Student: The target is a DUF7683 domain-containing protein from Nocardia: MRLVVTVFDNASAGLVEEVDVTAVGHESAAELLGVPFENLVYVQPLNSEQVSEISRRTGIALTVDTDKRSYFLEGQAEFPGETWPPVDADE

The starting nanobody, numbered sequentially, is: QVQLQESGGGLVQAGGSLRLSCKASGISVSSNMMTWYRQAPGKERELVALITIGGSTLTVDSVKGRFTISRDNVQNTVYLEMNNLKPEDTAVYYCNAWNYSTRENYWGQGTQVTVSS

The predicted pose of the binder on its target:
């Protein structure tokens, strides 16, 4: 499972950035978010402190502007053709 | 066809409460990130609250403790419970869905909320 930070613009609701942060480590991410490992398969909202800490732990630059942007940690499939995130098939 | 239909807006006195509904068709509210936005006349649209696929919620500070987002997967509907309403909450409220598979936003037509002092 890859870990990705997704960034949305609050005014447009548009996805403006995706950053691979798998290097943060799955156990480390679960601890930082305060969720069980199995919940990393679901999209989790991030506050400014959590974004900054992911940036610090990975060395990847992540600009924090929570007035204008929303940040989420997503689990993504490692294999081509997999559906992700896990959701009910409703269509 | 994806449709989002807001309802529950209206005129209310300051300190009052409203419950907005966003009924979805063509998508499942459990398979999308569902967000309420609002836009007052002459202002930019702003985020109010959202609920992720996993059920985690985000609510902006200006309405935290007053507004609550929730969803009902059986009714395929998202709600915004608005309490202790203030005149600055006056706006058109829009429901939005972000679909992770199609990577598209879907918008409702909006519902007017007017809070009188």

Tutor: All structures and effects on binding here are computed predictions, not laboratory measurements.

Student: In CDR2, Thr52 touches the target's Val43 and hydrogen-bonds to its backbone, while Gly54 grazes target Tyr42. Is the binder improved by Thr52 to Asn with Gly54 to Ser?

Tutor: It appears not; predicted binding worsens sharply. No reliable binding arrangement emerges, and either swap could be responsible.

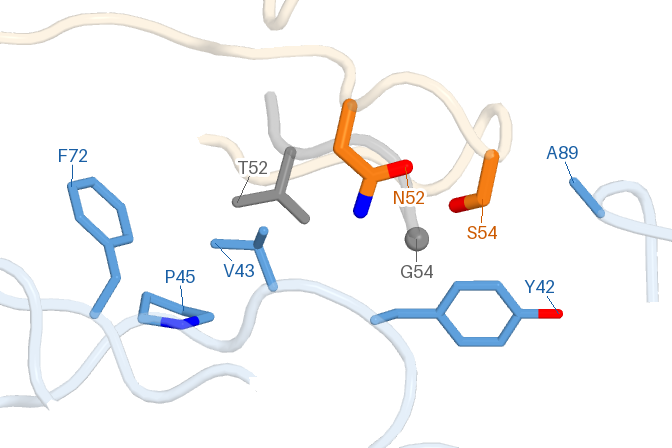
Thr52 to Asn and Gly54 to Ser near target Tyr42 and Val43, with old side chains gray, new ones orange and target residues blue. Dashes in these pictures mark polar contacts in a single prediction; the text goes by what most predictions agree on, which may be fewer bonds.

Student: CDR1's Ser28 has no lasting contact; CDR2's Ser56 hydrogen-bonds to target Gln44 and touches Pro45. Say we engineer Ser28 to Ile and Ser56 to Ala. Gain, loss, or no real change?

Tutor: No real change is predicted, so the baseline, our best design so far, stays. Ile28 remains uninvolved and Ala56 keeps the Pro45 contact, suggesting the hydrogen bond is dispensable.

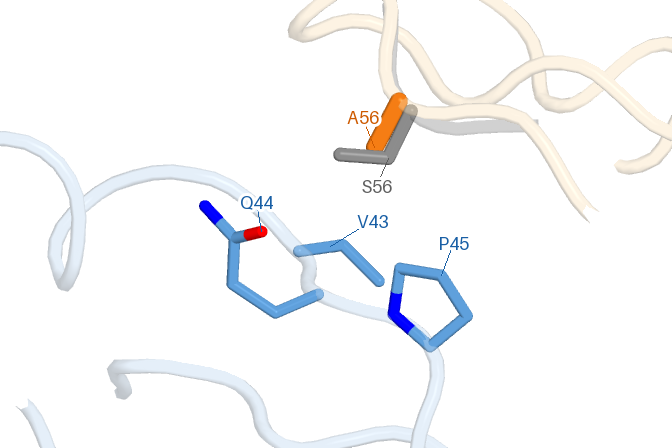
Ser56 to Ala beside target Gln44 and Pro45.

Student: CDR1's Ser31 brushes target Val87, and CDR3's Asn99 has no regular partner. Is the mutant with Ser31 to Leu and Asn99 to Asp a poorer binder than the baseline?

Tutor: No, it is predicted to bind better and becomes the baseline. Neither new residue consistently touches the target, so contacts don't explain the gain.

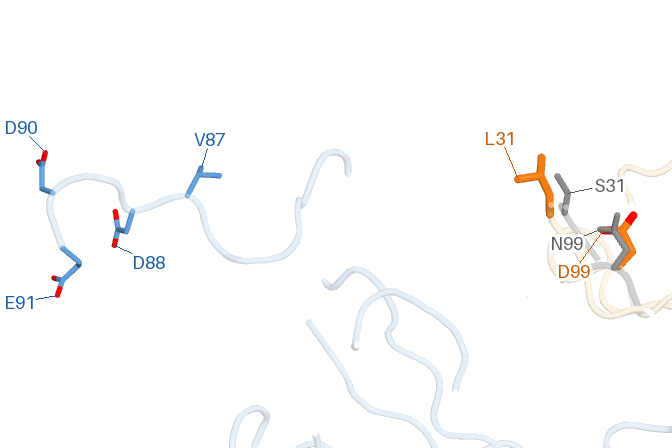
Ser31 to Leu and Asn99 to Asp, with target Val87, Asp88, Asp90 and Glu91.

Student: Ser56 meets target Gln44 and Pro45, and CDR3's Arg103 forms a salt bridge with target Glu18. Do Ser56 to Lys and Arg103 to Tyr improve the binder?

Tutor: Apparently not; predicted binding falls steeply, with no dependable placement. Lysine may crowd its neighbours, and tyrosine cannot supply arginine's positive charge.

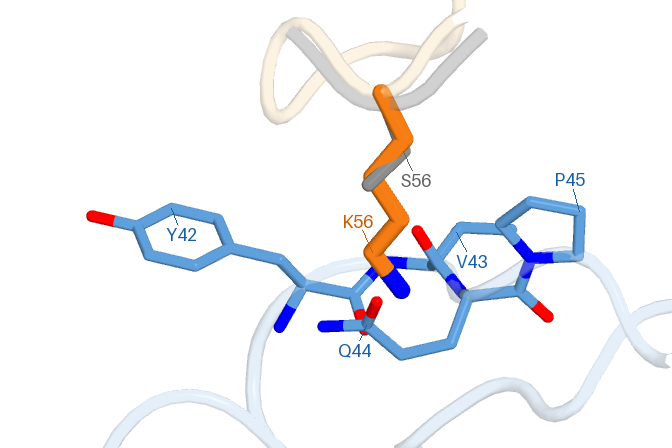
Ser56 to Lys, overlaid on the baseline's pose, near target Gln44 and Pro45.

Student: CDR2's Ile53 skims target Tyr42 and Val43; CDR3's Trp98 rests on target Phe8 and Leu15. Say we make Ile53 to Tyr and Trp98 to Leu. Gain, loss, or neither?

Tutor: A large predicted loss. Tyr53 lies against target Tyr42 and Pro85, and Arg103 gains a salt bridge to target Glu74, but Leu98 reaches only Phe8. That hydrophobic patch may need tryptophan's broad ring.

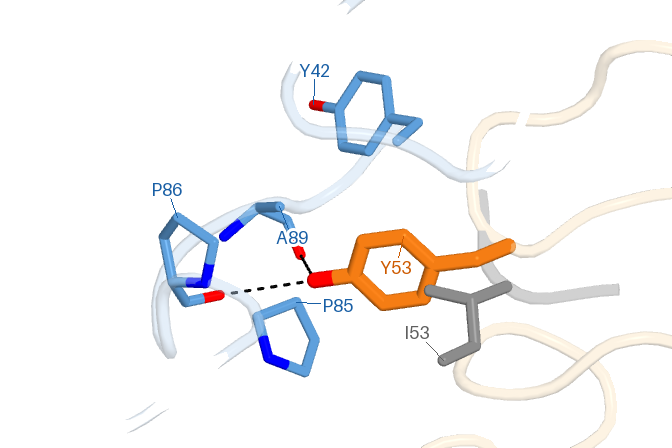
Ile53 to Tyr beside target Tyr42 and Pro85.

Student: Gly54 grazes target Tyr42, and Leu58, also in CDR2, sits against target Pro45. Do Gly54 to Tyr and Leu58 to Val make a poorer binder?

Tutor: Yes, far poorer in the prediction, which finds no convincing complex. A ring may not fit where glycine was, or valine may be too short.

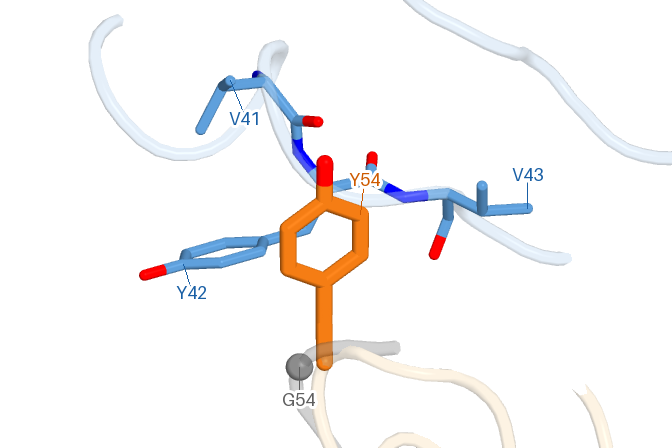
Gly54 to Tyr, overlaid on the baseline's pose, near target Tyr42 and Val43.

Student: Does Ser56 to Ile alone, at the contact with target Gln44 and Pro45, improve the binder?

Tutor: It appears not; predicted binding drops greatly. Ile56 touches Pro45 but loses the Gln44 hydrogen bond, and the binder's framework Arg45 loses its bond to target Ala11's backbone. Since alanine was tolerated here, bulk is the likelier problem.

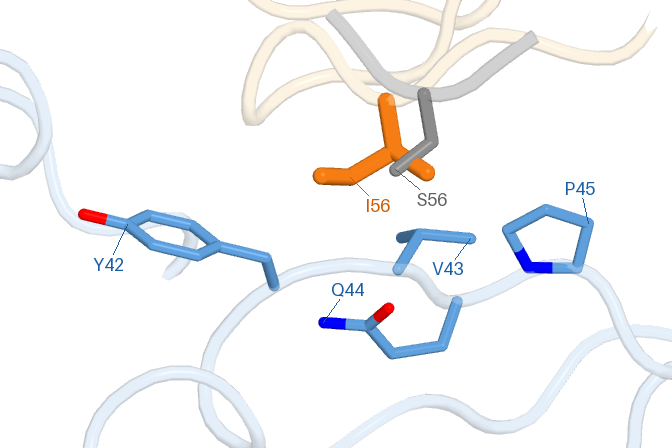
Ser56 to Ile beside target Gln44 and Pro45.

Student: CDR1's Met33 lies on target Phe8 and Phe72; CDR3's Asn105 touches target Ala13 and hydrogen-bonds to its backbone. Say we introduce Met33 to Val and Asn105 to Gln. Gain, loss, or neither?

Tutor: A heavy predicted loss, leaving the binding position uncertain. Valine may fall short of the two rings, though this mutant cannot separate the swaps.

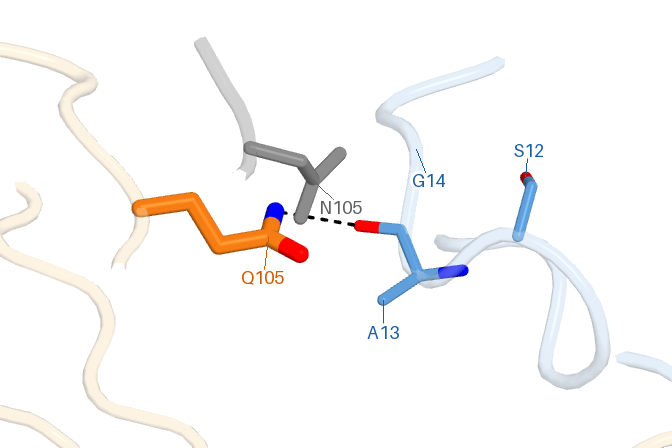
Asn105 to Gln near target Ser12, Ala13 and Gly14.

Student: CDR2's Leu50 contacts target Phe72, and CDR3's Tyr100 contacts target Val43. Is the mutant with Leu50 to Arg and Tyr100 to Phe a poorer binder?

Tutor: Yes, it is predicted to be much poorer, with no trustworthy arrangement. Burying a charge at position 50 could be costly, but the missing tyrosine hydroxyl could matter too.

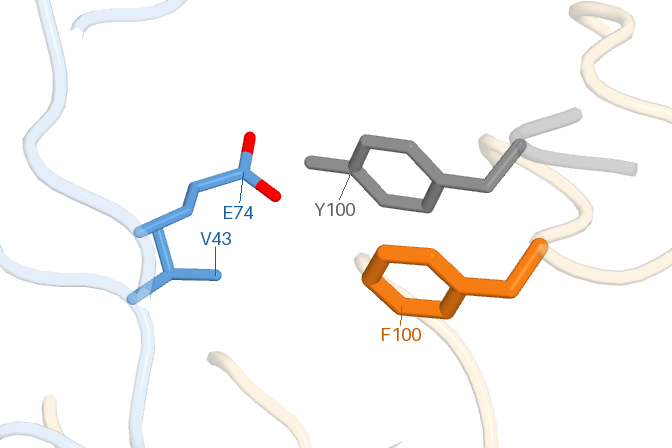
Tyr100 to Phe near target Val43 and Glu74.

Student: Is the binder improved by Tyr100 to Phe alone, against target Val43?

Tutor: It appears not; predicted binding worsens greatly. Phe100 touches both Val43 and target Glu74, so lost packing is no explanation. The hydroxyl seems important, perhaps because it suits the acidic neighbour better than a bare ring does.

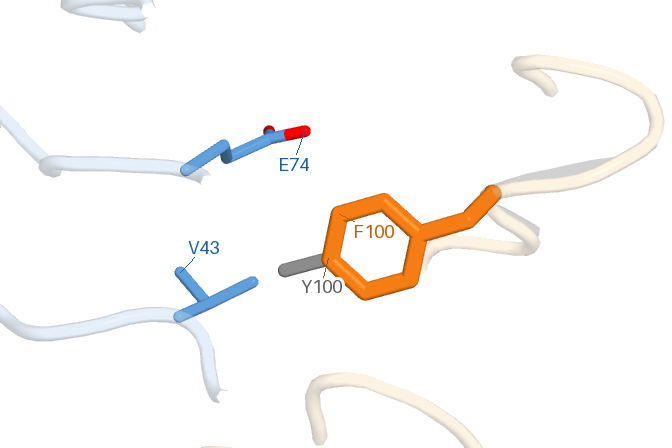
Tyr100 to Phe beside target Val43 and Glu74.

Student: Thr52 rests on target Val43, and Ile53 lightly touches target Tyr42 and Val43. Say we try Thr52 to Met and Ile53 to Leu. Gain, loss, or neither?

Tutor: A predicted loss. Met52 spreads over target Val43, Pro45 and Phe72, while Leu53 meets target Pro85 and Ala89. Extra hydrophobic contact evidently doesn't guarantee a better fit.

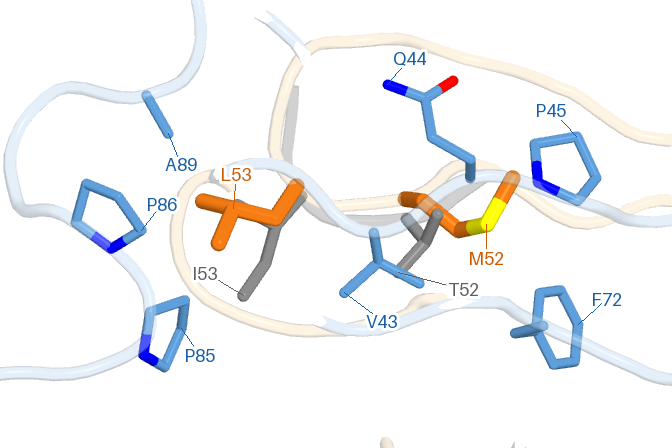
Thr52 to Met and Ile53 to Leu, with target Val43, Pro45, Phe72 and Pro85.

Student: Does Ile53 to Asp, at that light contact with target Tyr42 and Val43, make a poorer binder?

Tutor: No, it is predicted to bind far better and becomes the baseline. Asp53 nestles against both residues and hydrogen-bonds to Val43's backbone, although the binder's framework Tyr37 loses touch with target Asn10. A short polar side chain probably satisfies a backbone group that isoleucine cannot.

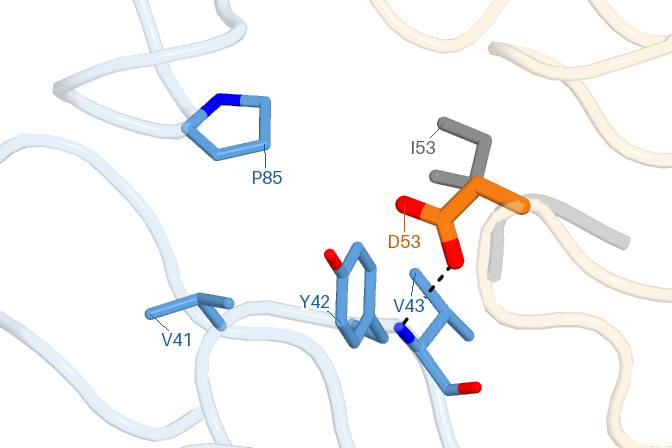
Ile53 to Asp beside target Tyr42 and Val43.

Student: Gly54 skims target Tyr42, and Asn105 holds target Ala13's backbone. Is the binder improved by Gly54 to His with Asn105 to Ile?

Tutor: It appears not; predicted binding is much worse. The nanobody docks differently, with His54 hydrogen-bonding to target Ser70 and Ile105 against target Asn39 and Tyr42. Added bulk or the lost backbone bond may disfavor the original arrangement.

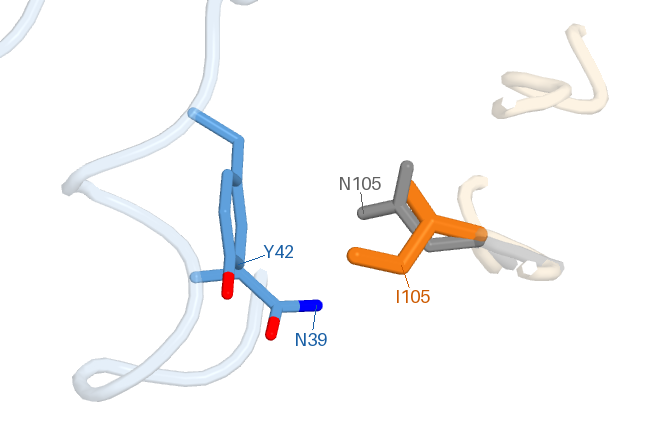
Asn105 to Ile, with the two binders superimposed, near target Asn39 and Tyr42.

Student: Leu31 has no lasting contact; Thr52 touches target Val43 and Phe72 and bonds to Val43's backbone. Say we engineer Leu31 to Ile and Thr52 to Ile. Gain, loss, or neither?

Tutor: A large predicted loss. Ile31 still lacks a partner, and Ile52 touches target Val43, Gln44 and Phe72 without the hydrogen bond. The binder shifts and its Leu58 leaves target Pro45, suggesting threonine's size and hydroxyl help position this loop.

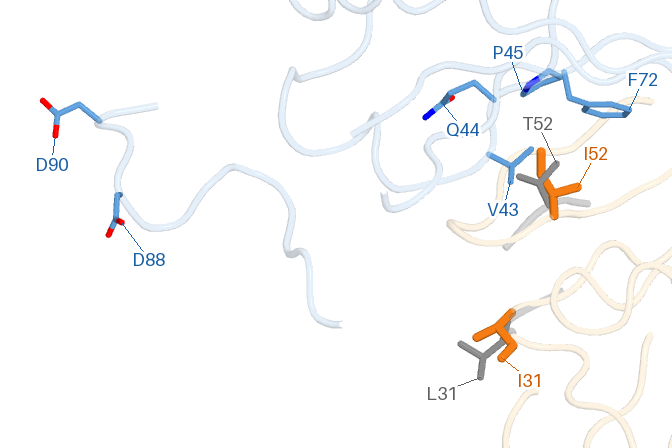
Thr52 to Ile and Leu31 to Ile, with target Val43, Gln44, Phe72 and Asp88.

Student: Met33 covers target Phe8 and Phe72, and Asn105 bonds to target Ala13. Is the mutant with Met33 to Arg and Asn105 to Gln a poorer binder?

Tutor: No, it is predicted to bind better and becomes the baseline. Arg33 keeps both rings, while Gln105 touches Ala13 and hydrogen-bonds to target Ser12's backbone. The binder's Tyr37 regains target Asn10, and its Tyr100 meets target Glu74. Arginine's length and charge may suit aromatic faces. Neither swap earns sole credit, but valine now looks the likelier culprit in the earlier Gln105 mutant.

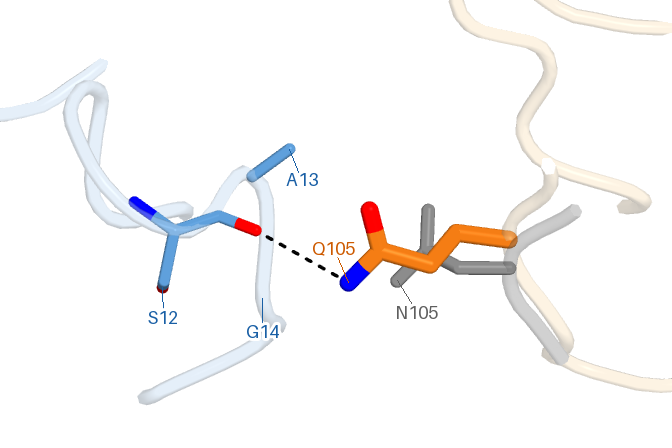
Asn105 to Gln beside target Ser12 and Ala13.

Student: Asp53 engages target Tyr42 and Val43, and Arg103 pairs with target Glu18. Do Asp53 to Gly and Arg103 to Tyr improve the binder?

Tutor: It appears not; predicted binding falls sharply and no credible complex forms. Removing a backbone hydrogen bond and a salt bridge together probably costs too much.

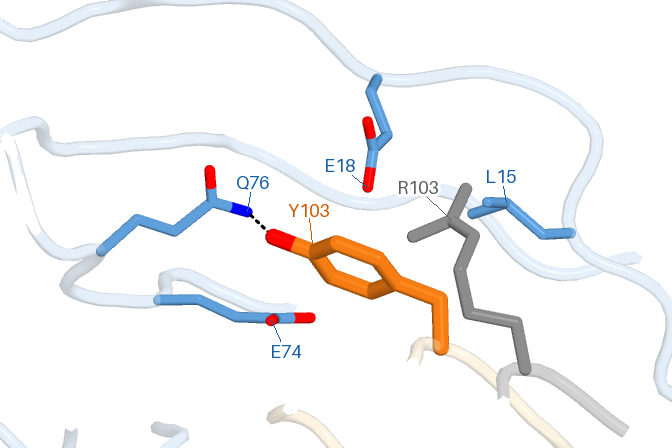
Arg103 to Tyr near target Leu15, Glu18 and Glu74.

Student: Leu58 leans on target Pro45, and CDR3's Asn96 brushes target Ala13. Say we make Leu58 to Ser and Asn96 to Ser. Gain, loss, or neither?

Tutor: A predicted loss. Ser58 hardly reaches Pro45, and Ser96 has no regular partner. The binder also loses Tyr37's contact with target Asn10 and Gln105's bond to target Ser12. Proline's ring probably prefers a larger hydrophobic neighbour.

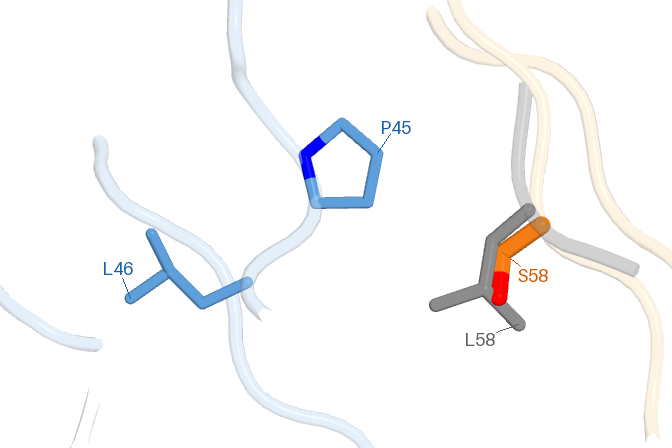
Leu58 to Ser near target Pro45 and Leu46.

Student: With Gly54 grazing target Tyr42 and Leu58 on target Pro45, do Gly54 to Ala and Leu58 to Val make a poorer binder?

Tutor: Yes, a poorer one by prediction. Ala54 presses on Tyr42 and Val58 keeps Pro45, so contacts don't explain it. Perhaps the loop needs glycine's flexibility.

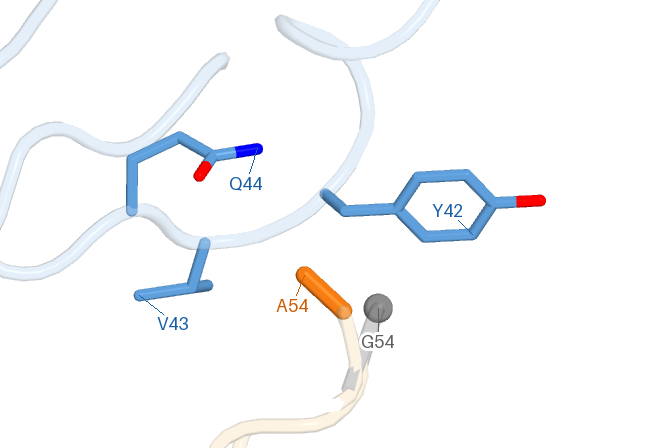
Gly54 to Ala beside target Tyr42 and Val43.

Student: Which design is best overall?

Tutor: The one carrying Ser31 to Leu, Met33 to Arg, Ile53 to Asp, Asn99 to Asp and Asn105 to Gln, predicted to bind far better than the start: QVQLQESGGGLVQAGGSLRLSCKASGISVSLNRMTWYRQAPGKERELVALITDGGSTLTVDSVKGRFTISRDNVQNTVYLEMNNLKPEDTAVYYCNAWDYSTREQYWGQGTQVTVSS

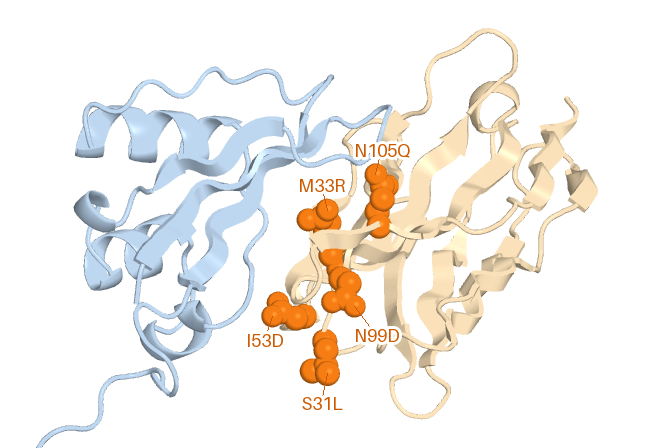
The whole final complex, with the target pale blue, the binder pale orange and side chains that differ from the start as orange spheres.

Student: What does this target want from a binder?

Tutor: The predictions favor short polar residues, the binder's Thr52 and Asp53, bonding to target Val43's backbone. They favor covering target Phe8, Leu15 and Phe72 with large or hydrophobic side chains: the binder's Arg33, Leu50 and Trp98. Its Leu58 suits target Pro45, its Arg103 complements target Glu18, and its Gln105 offers an amide to the backbone of the target loop that framework Tyr37 and Trp107 also touch.

Avoid bulk at binder position 56 and removing Tyr100's hydroxyl, since each alone causes a large predicted loss. Be wary of replacing the binder's Thr52, Gly54, Leu58 or Arg103: every such mutant fares worse in the predictions, though always alongside a second swap.